# Designing a minibinder for a molybdopterin-binding protein

A tyrosine on one of the target's strands offers a binder both a ring to lean on and a hydroxyl to bond with. The site around it mixes other aromatic side chains with charged and hydrophobic loop residues. The target is an oxidoreductase molybdopterin-binding domain-containing protein from Burkholderiaceae, and the sequence shown may be just one domain of it.

Target sequence: MLERAPKVALAFTLISLSISSAQADVVPLELYVYCVEGHRTHVEFLSEHDILAMPQYSVATSTPWKSKSEYNGIRLADVVSKTCPKGSSVTITAYDDYEIKDIDVSGILRDQPILAYSMDGQRLLLRNFGPLFLVYDRDGGEGSRIKTSQYSAKEIRQIKSLSIR

The binder is a 72-residue miniprotein with three helices.

Starting sequence: MSREELREIWREAIEAMSPERREAFLRGIREFRRAVDEGDDLPPEIREAFRRNNEEEEELLVELLDEVERAA

Structure prediction before any mutation:
């Protein structure tokens, strides 16, 4: 028994509604990266296009604010390599001027945290710590020796800029 | 970093941008401001800090775009 032609119309309607809703709440992706080399400082403005063109990674982890979720983003180490490859220290500033200062690049290379722009397939809203949320894999694998409290002081939300020196 | 140092750093970067990239960046700052004003349920102090930061950035960018375009 042939069921219906109306399902094609419903599919188009659902696609339209999904696209409209997601775009209305999306916070633009931008990142200001200051590279400090001696007495000179340069800035690179990473647009959404620039960020989405970089290698993308997925991390499934819990955080102090949410149970295990799947985060997608770019690696902080790749931003350092792209923008300020001689840098050894990173300071991260949020849109409310909260900062985490002087994160060693050696630790960034070891721990490979991501600057996440989405969680469970959805772009991060401001209230969900967007546009960029620094996430460490604190739940990594069986036998992980990484202590949860060690990463709580390093996970920063609503990131505006990096300063690399 | 002083505001004068920041302004000089931004000018150098903006001068190197295409006109299309400059316009896209300004649009992004304005879209972020809209998201702060209209969308999310943020604590009042956080919302005000985001507004202040975005206002300062937009004012700086508009001023620099005007100067760079006149100098060209």
């Amino acid at each position: 028994m042939l069921e219906r032609a109306p399902k094609v119309a419903l599919a188009f309607t659902l696609i339209s509604l999904s696209i409209s809703s997601a775009q209305a709440d999306v916070v633009p992706l931008e990142l200001y990266v200051y590279c400090v080399e001696g007495h000179r400082t340069h800035v690179e403005f990473l647009s959404e296009h620039d960020i989405l063109a970089m290698p993308q990674y997925s991390v499934a982890t819990s955080t102090p604010w949410k149970s295990k979720s799947e985060y997608n983003g770019i690696r902080l180490a790749d931003v350092v390599s792209k923008t300020c490859p001689k840098g050894s220290s990173v300071t991260i500033t949020a849109y409310d001027d909260y900062e985490i200062k002087d994160i060693d690049v050696s630790g960034i290379l070891r721990d490979q945290p991501i600057l996440a722009y989405s969680m469970d397939g959805q772009r991060l809203l401001l209230r969900n710590f967007g546009p960029l949320f620094l996430v460490y894999d604190r739940d990594g694998g069986e036998g992980s020796r990484i202590k949860t409290s060690q990463y709580s002081a390093k996970e920063i939300r609503q990131i505006k800029s990096l300063s690399i020196r | 970093m002083s505001r004068e140092e920041l302004r000089e750093i931004w000018r150098e970067a903006i001068e190197a941008m295409s006109p299309e990239r400059r316009e896209a960046f300004l649009r992004g700052i304005r879209e972020f401001r809209r998201a702060v004003d209209e969308g999310d349920d943020l604590p009042p102090e956080i919302r005000e800090a985001f507004r202040r930061n975005n206002e300062e950035e937009e004012e700086l960018l508009v001023e620099l775009l005007d100067e760079v375009e006149r100098a060209a």

Each step makes one or two swaps in the best binder so far, called the incumbent. All structures and outcomes here come from computation, not from experiment.

1. What happens with Phe32Met, on helix 2, where the binder's ring rests against target Val27, Pro28, Tyr95, Leu126 and Pro131? Predicted binding is improved, and this design becomes the incumbent. In this model methionine keeps Pro28, Tyr95 and Pro131 but misses the others. The contacts alone do not explain the gain, though a flexible chain may fit this hydrophobic patch more easily than a rigid ring.

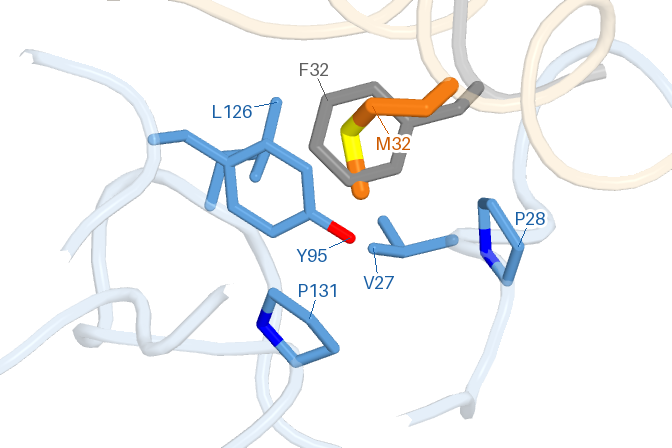
Phe32Met, with the old side chain in gray, the new in orange, and target Val27, Pro28, Tyr95, Leu126 and Pro131 in blue. Dashes in these pictures mark polar contacts in a single prediction; only those that persist from model to model count as bonds in the text.

2. How do Ala13Tyr and Glu57Tyr fare, given that the alanine grazes target Val43 and the glutamate forms a salt bridge with target Lys160? The pair ranks far lower. The binder can no longer be placed reliably, so there are no new contacts to read. Crowding at position 13 and the loss of charge at 57 are both plausible causes.

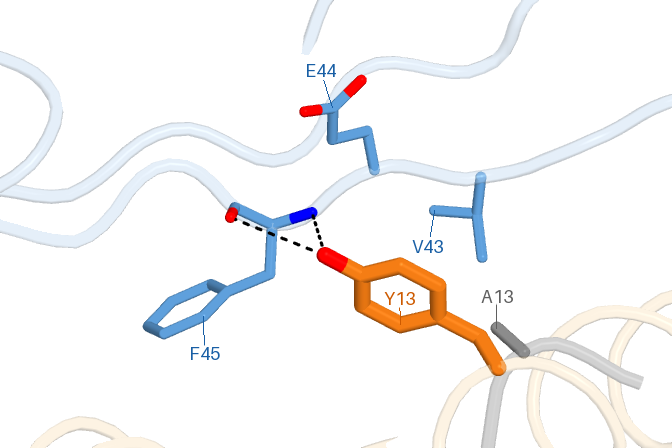
Ala13Tyr beside target Val43, Glu44 and Phe45.

3. What about Leu42Gln with Glu55Arg, where the loop leucine touches target Leu126 and the glutamate has no lasting partner? The calculation favors the pair, and both swaps join the incumbent. Glutamine lies against target Leu126 and Arg127 and hydrogen-bonds to the Leu126 backbone, while the new arginine stays unengaged. A polar side chain may suit this loop, but neither swap is tested alone.

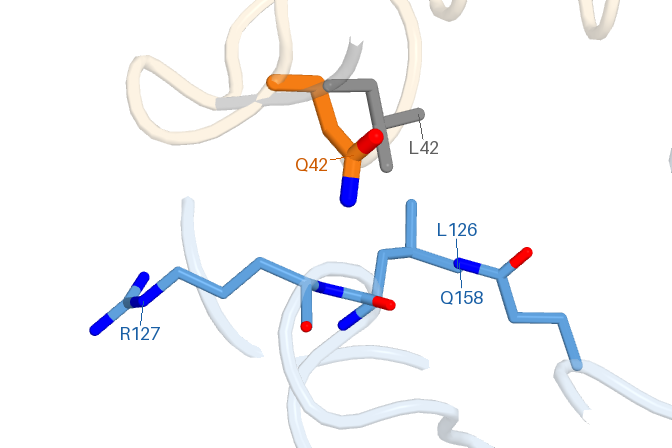
Leu42Gln with target Leu126, Arg127 and Gln158.

4. Binder Trp10 contacts target Tyr32, Tyr34, Val43 and Phe45 and hydrogen-bonds to Tyr34, while binder Asp41 pairs with target Arg127 near the like-charged Asp25. What do Trp10Ile and Asp41Tyr do? They are predicted to destabilize the complex greatly. Isoleucine only brushes Tyr34, Val43 and Phe45, and the new tyrosine meets target Leu126 and Arg127 without a salt bridge. Either loss could be responsible.

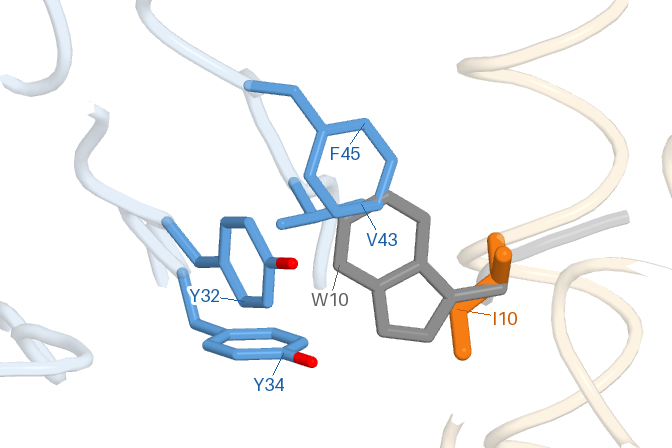
Trp10Ile among target Tyr32, Tyr34, Val43 and Phe45.

5. How does Trp10Phe alone compare, putting a different aromatic ring into that same cluster of target residues? Predicted binding is sharply reduced, and no dependable arrangement of the complex emerges. Phenylalanine is smaller than tryptophan and lacks its ring NH, which suggests that size, the hydrogen bond to target Tyr34, or both matter here.

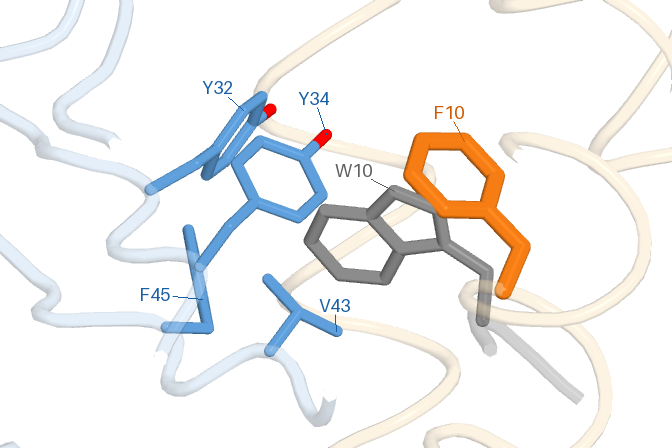
Trp10Phe among target Tyr32, Tyr34, Val43 and Phe45.

6. What follows from Phe25Lys and Gln42Ser, when the phenylalanine rests on target Tyr32 and Phe45 and the glutamine engages target Leu126 and Arg127? The pair is predicted to be roughly harmless, and the incumbent stays. Lysine still lies along both rings, hydrogen-bonds to Tyr32 and forms a salt bridge with target Glu30, whereas serine loses steady contact. Gains at one position may offset losses at the other.

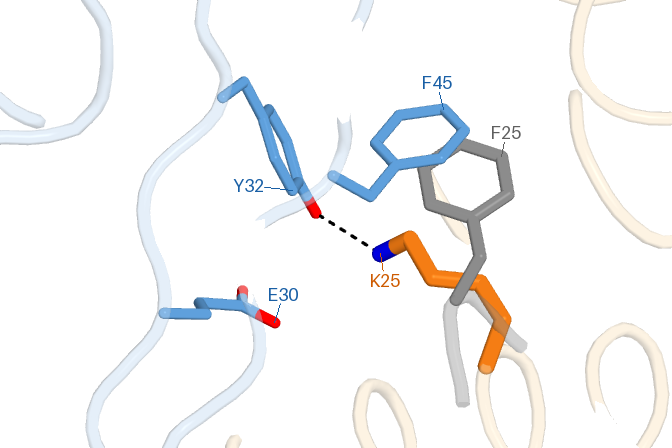
Phe25Lys with target Glu30, Tyr32 and Phe45.

7. Binder Ile9 sits against target Tyr34, Thr41, His42 and Val43, and binder Asp41 pairs with target Arg127. Where do Ile9Leu and Asp41Gly leave the design? It ranks far below the incumbent. Leucine reaches only Tyr34 and Thr41, and glycine gives up the salt bridge. Isoleucine's branching may fit the strands better, and glycine may also loosen the binder's loop.

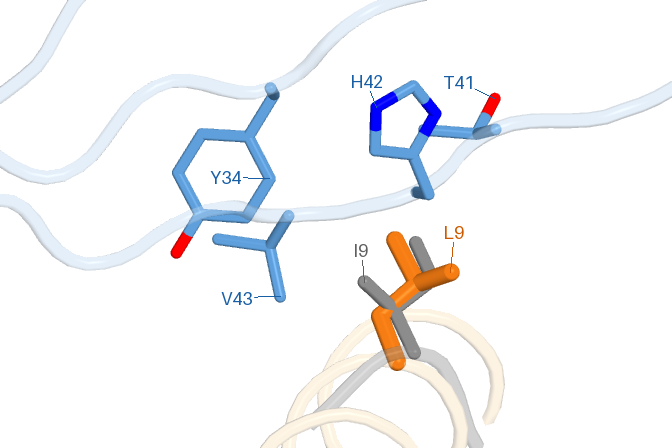
Ile9Leu against target Tyr34, Thr41, His42 and Val43.

8. What does Trp10Tyr do, offering a ring and a hydrogen-bond donor where tryptophan bonds to target Tyr34 and touches its neighbors? It is strongly disfavored by the calculation, which yields no trustworthy binding geometry. Tyrosine carries its donor in a different place on a smaller ring, so the particular shape of tryptophan probably counts.

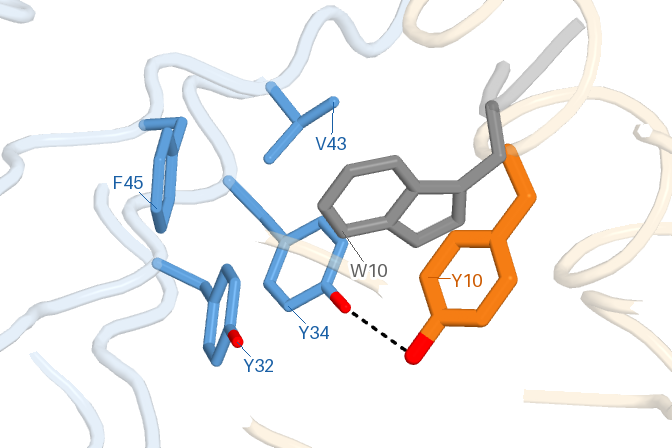
Trp10Tyr among target Tyr32, Tyr34, Val43 and Phe45.

9. On helix 3, what is the effect of Glu57Ile, which replaces the salt-bridge partner of target Lys160? The swap is predicted to be very harmful. Isoleucine only skims target Tyr32 and Lys160, and several contacts elsewhere fade. Because this swap comes alone, it points to a need for glutamate's charge or reach.

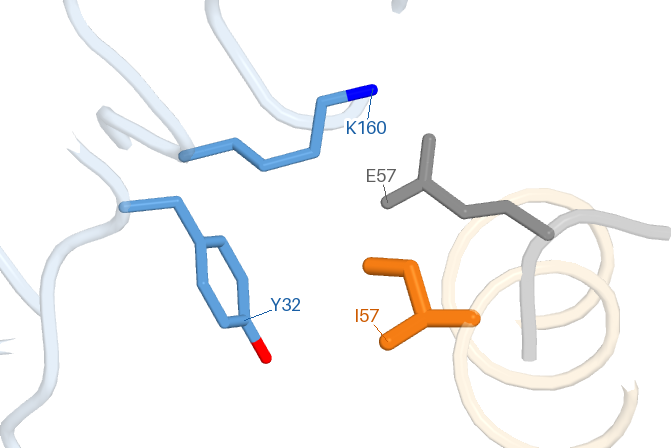
Glu57Ile near target Tyr32 and Lys160.

10. How do Glu12Lys and Glu57Leu fare, when these glutamates pair with target Arg40 and Lys160, respectively? Predicted binding is greatly reduced. The new lysine finds no steady partner, and leucine settles against target Tyr32. Binder Arg52 picks up a salt bridge to target Asp97, but this apparently cannot make up for the charge pairs removed.

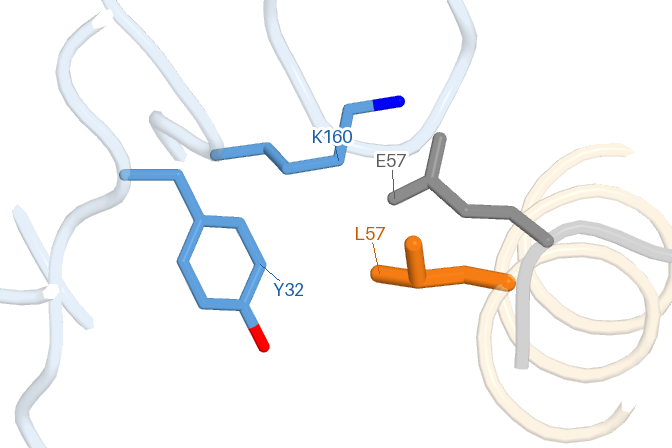
Glu57Leu near target Tyr32 and Lys160.

11. Binder Arg21 hydrogen-bonds to the backbone of target Phe45 and pairs with target Asp50, while binder Asn53 touches target Asp97. What comes of Arg21Val with Asn53Gln? The design ranks much lower, and its placement is too uncertain to interpret. Valine can make neither of arginine's polar bonds, a likely cost, though the longer glutamine may also crowd the interface.

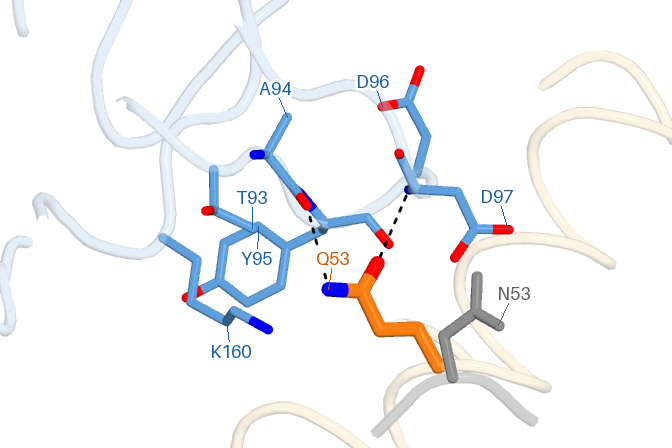
Asn53Gln with target residues including Tyr95, Asp96, Asp97 and Lys160.

12. What about Glu31His and Glu38Leu on helix 2, where the first glutamate leans on target Pro28 and the second hardly reaches target Ala24? The calculation strongly disfavors them. Histidine keeps Pro28 and leucine gains target Leu126, but binder Trp10 loses target Phe45 and binder Met32 loses target Pro131. The local contacts do not explain so large a drop.

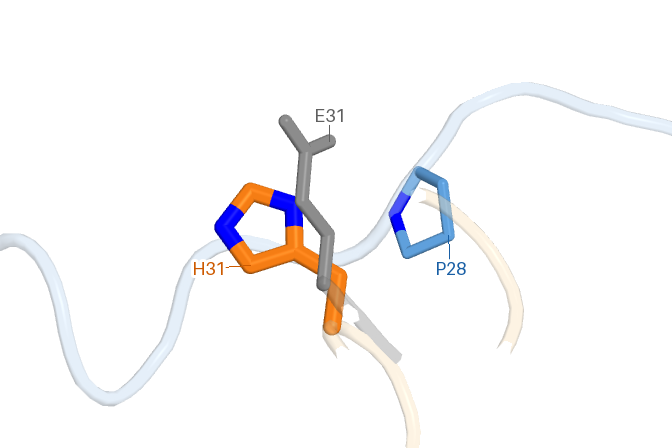
Glu31His beside target Pro28.

13. How does Glu31Trp alone affect that same contact with target Pro28? It is predicted to destabilize the complex. Tryptophan covers target Val26, Val27 and Pro28 and bonds to the Val26 backbone, yet binder Trp10, Gln42 and Asn53 each lose an interaction. Accommodating the large ring may disturb the fit elsewhere.

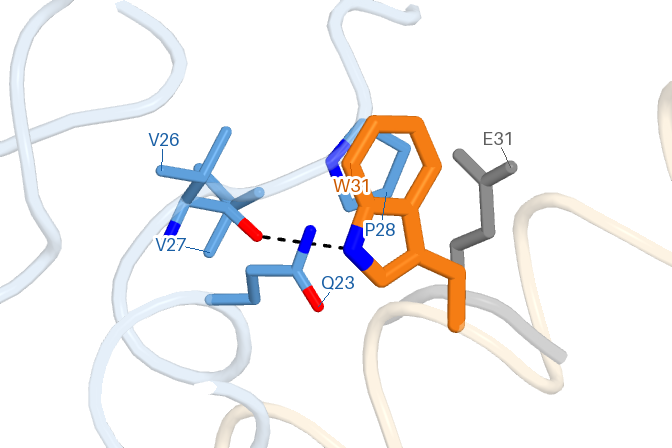
Glu31Trp with target Gln23, Val26, Val27 and Pro28.

14. Binder Glu12 pairs with target Arg40, whereas binder Asp40 lies close to the like-charged target Asp25. What is the net effect of Glu12Ser and Asp40Tyr? Predicted binding is reduced. Tyrosine meets target Leu126 and hydrogen-bonds to target Gln158, but serine has no steady contact, and the binder's neighboring Asp41 and Gln42 lose interactions. These losses may outweigh what the ring adds.

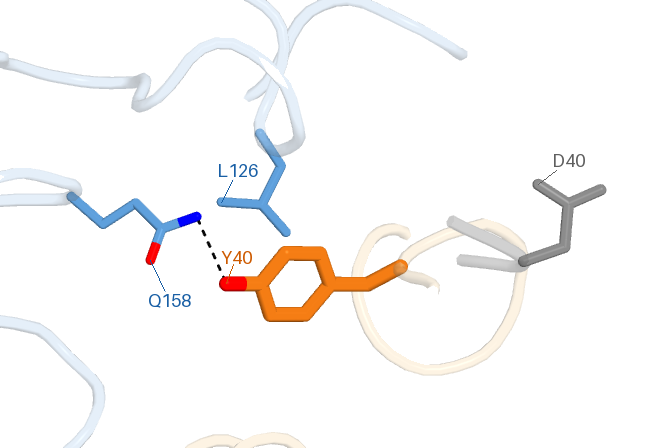
Asp40Tyr near target Leu126 and Gln158, with the old binder laid onto the new pose.

15. What happens with Phe25Leu and Asn53Ala, where the ring lies on target Tyr32 and Phe45 and the asparagine on target Asp97? The pair is predicted to stabilize the complex, and both swaps enter the incumbent. Leucine keeps both aromatic partners, alanine touches target Asp96 and Asp97, and binder Ala24 now reaches target Phe45. Smaller side chains may let the helices sit closer, although the credit cannot be divided. Binder Gln42 loses its hydrogen bond, so that bond seems dispensable.

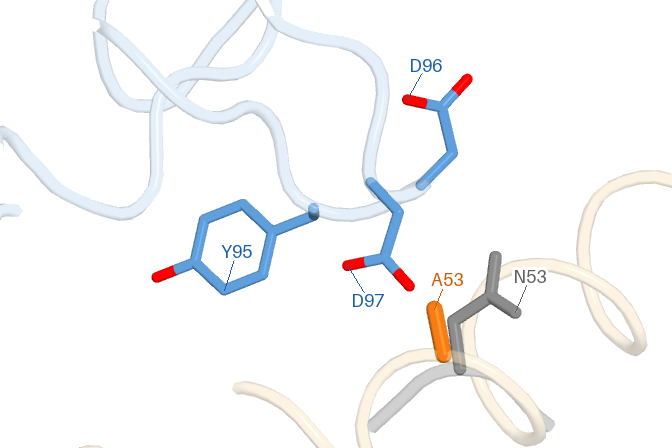
Asn53Ala with target Tyr95, Asp96 and Asp97.

16. Binder Leu25 now contacts target Tyr32 and Phe45, and binder Asp41 still pairs with target Arg127. How do Leu25Ile and Asp41Tyr compare? Together they are predicted to be very harmful. Isoleucine retains only Phe45, and tyrosine trades the salt bridge for contact with target Leu126. Every variant lacking Asp41 so far ranks far lower, which hints that its charge matters, but each also carries a second swap.

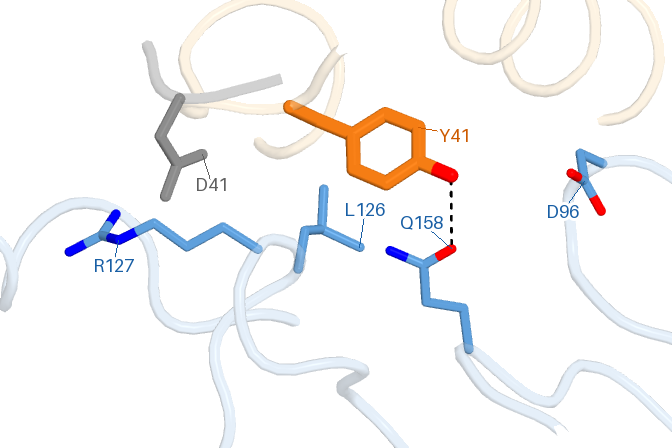
Asp41Tyr near target Asp96, Leu126, Arg127 and Gln158, with the old binder laid onto the new pose.

17. What do Arg34Phe and Ala35Val bring, when the arginine just grazes target Ala24 and the binder's alanine lightly touches target Ala24, Val26, Val27 and Leu126? Predicted binding is essentially unchanged, so neither is kept. Phenylalanine rests on target Ala24 and valine on target Val27. Extra hydrophobic contact here seems to offer little.

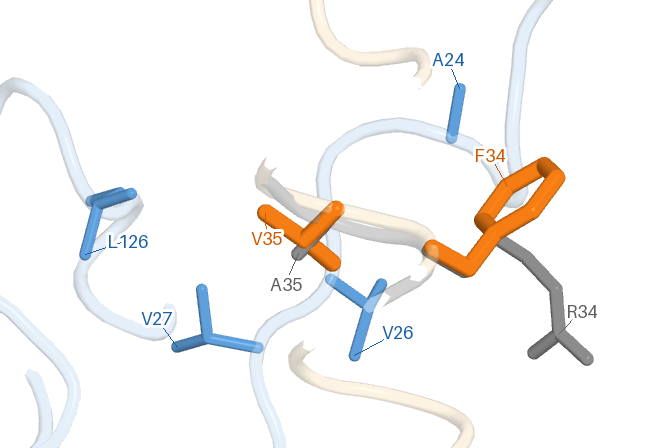
Ala35Val and Arg34Phe with target Ala24, Val26, Val27 and Leu126.

18. And Ala24Leu with Asp40Ser, where the binder's alanine touches target Phe45 and its aspartate skims target Asp25? The design ranks about level with the incumbent, which stays. Leucine keeps Phe45, and serine makes a hydrogen bond to Asp25 through its backbone. Both positions appear to tolerate these changes without a clear benefit.

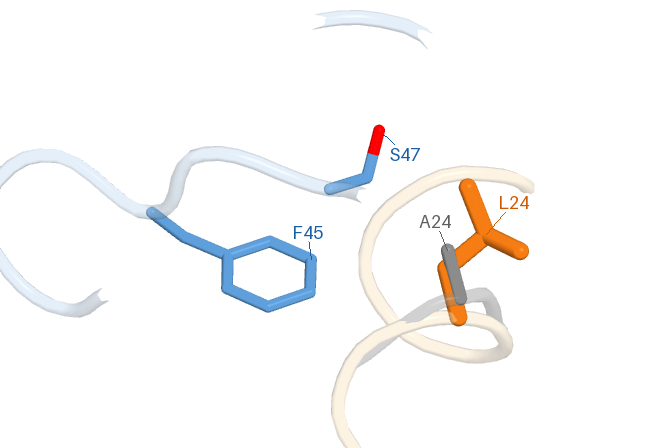
Ala24Leu beside target Phe45 and Ser47.

19. Binder Ile9 lies across target Tyr34, Thr41, His42 and Val43, while binder Trp10 touches target Tyr32 and Val43 and bonds to Tyr34. What results from Ile9Leu with Trp10Arg? The calculation heavily disfavors the pair and cannot position the binder with confidence. Arginine can donate hydrogen bonds, but it probably makes a poor substitute for a broad, uncharged ring, and leucine may add to the cost.

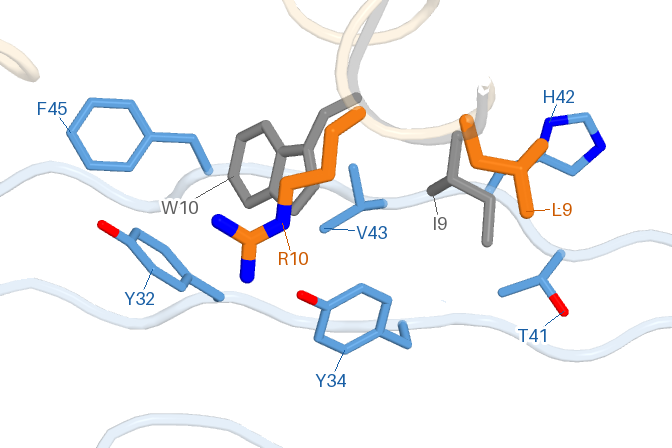
Ile9Leu and Trp10Arg near target Tyr32, Tyr34, Thr41, His42, Val43 and Phe45, with the variant laid onto the earlier design's pose.

The best design overall is the incumbent from step 15, carrying Phe25Leu, Phe32Met, Leu42Gln, Asn53Ala and Glu55Arg. It ranks far higher than the start, and its interface is predicted with confidence.

Final sequence: MSREELREIWREAIEAMSPERREALLRGIREMRRAVDEGDDQPPEIREAFRRANREEEELLVELLDEVERAA

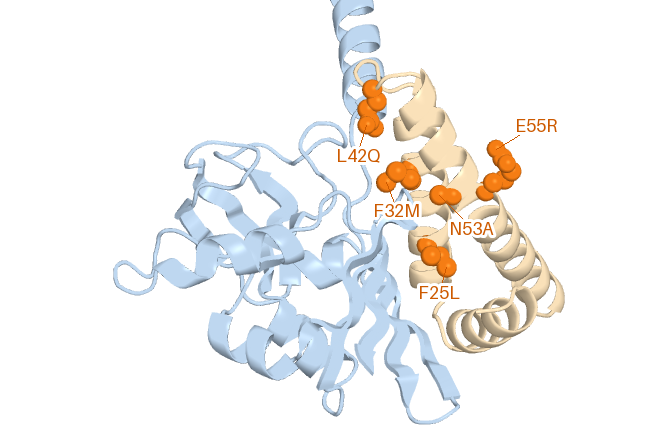
The whole final complex, with the target in pale blue, the binder in pale orange and the side chains that differ from the start as orange spheres.

Against the target's strands, the predictions favor tryptophan at binder position 10, bonded to target Tyr34, and probably isoleucine at 9. They favor a side chain at 25 that reaches both target Tyr32 and Phe45, as leucine does. Against the loops, they favor methionine over phenylalanine at 32 and, on the evidence of paired swaps, glutamine at 42 and a small residue at 53. Binder Phe50 and Asn54 also engage the region around target Tyr95, but remain untested.

Around this packing, the predictions favor complementary charges: most clearly binder Glu57 for target Lys160, and less certainly binder Asp41 for target Arg127 and binder Arg21 for target Asp50. They argue against replacing binder Trp10, even with another aromatic, and against trading those salt bridges for hydrophobic contact. Designs that add rings at binder positions 13, 31 or 40 also rank lower, even when the new ring touches more of the target.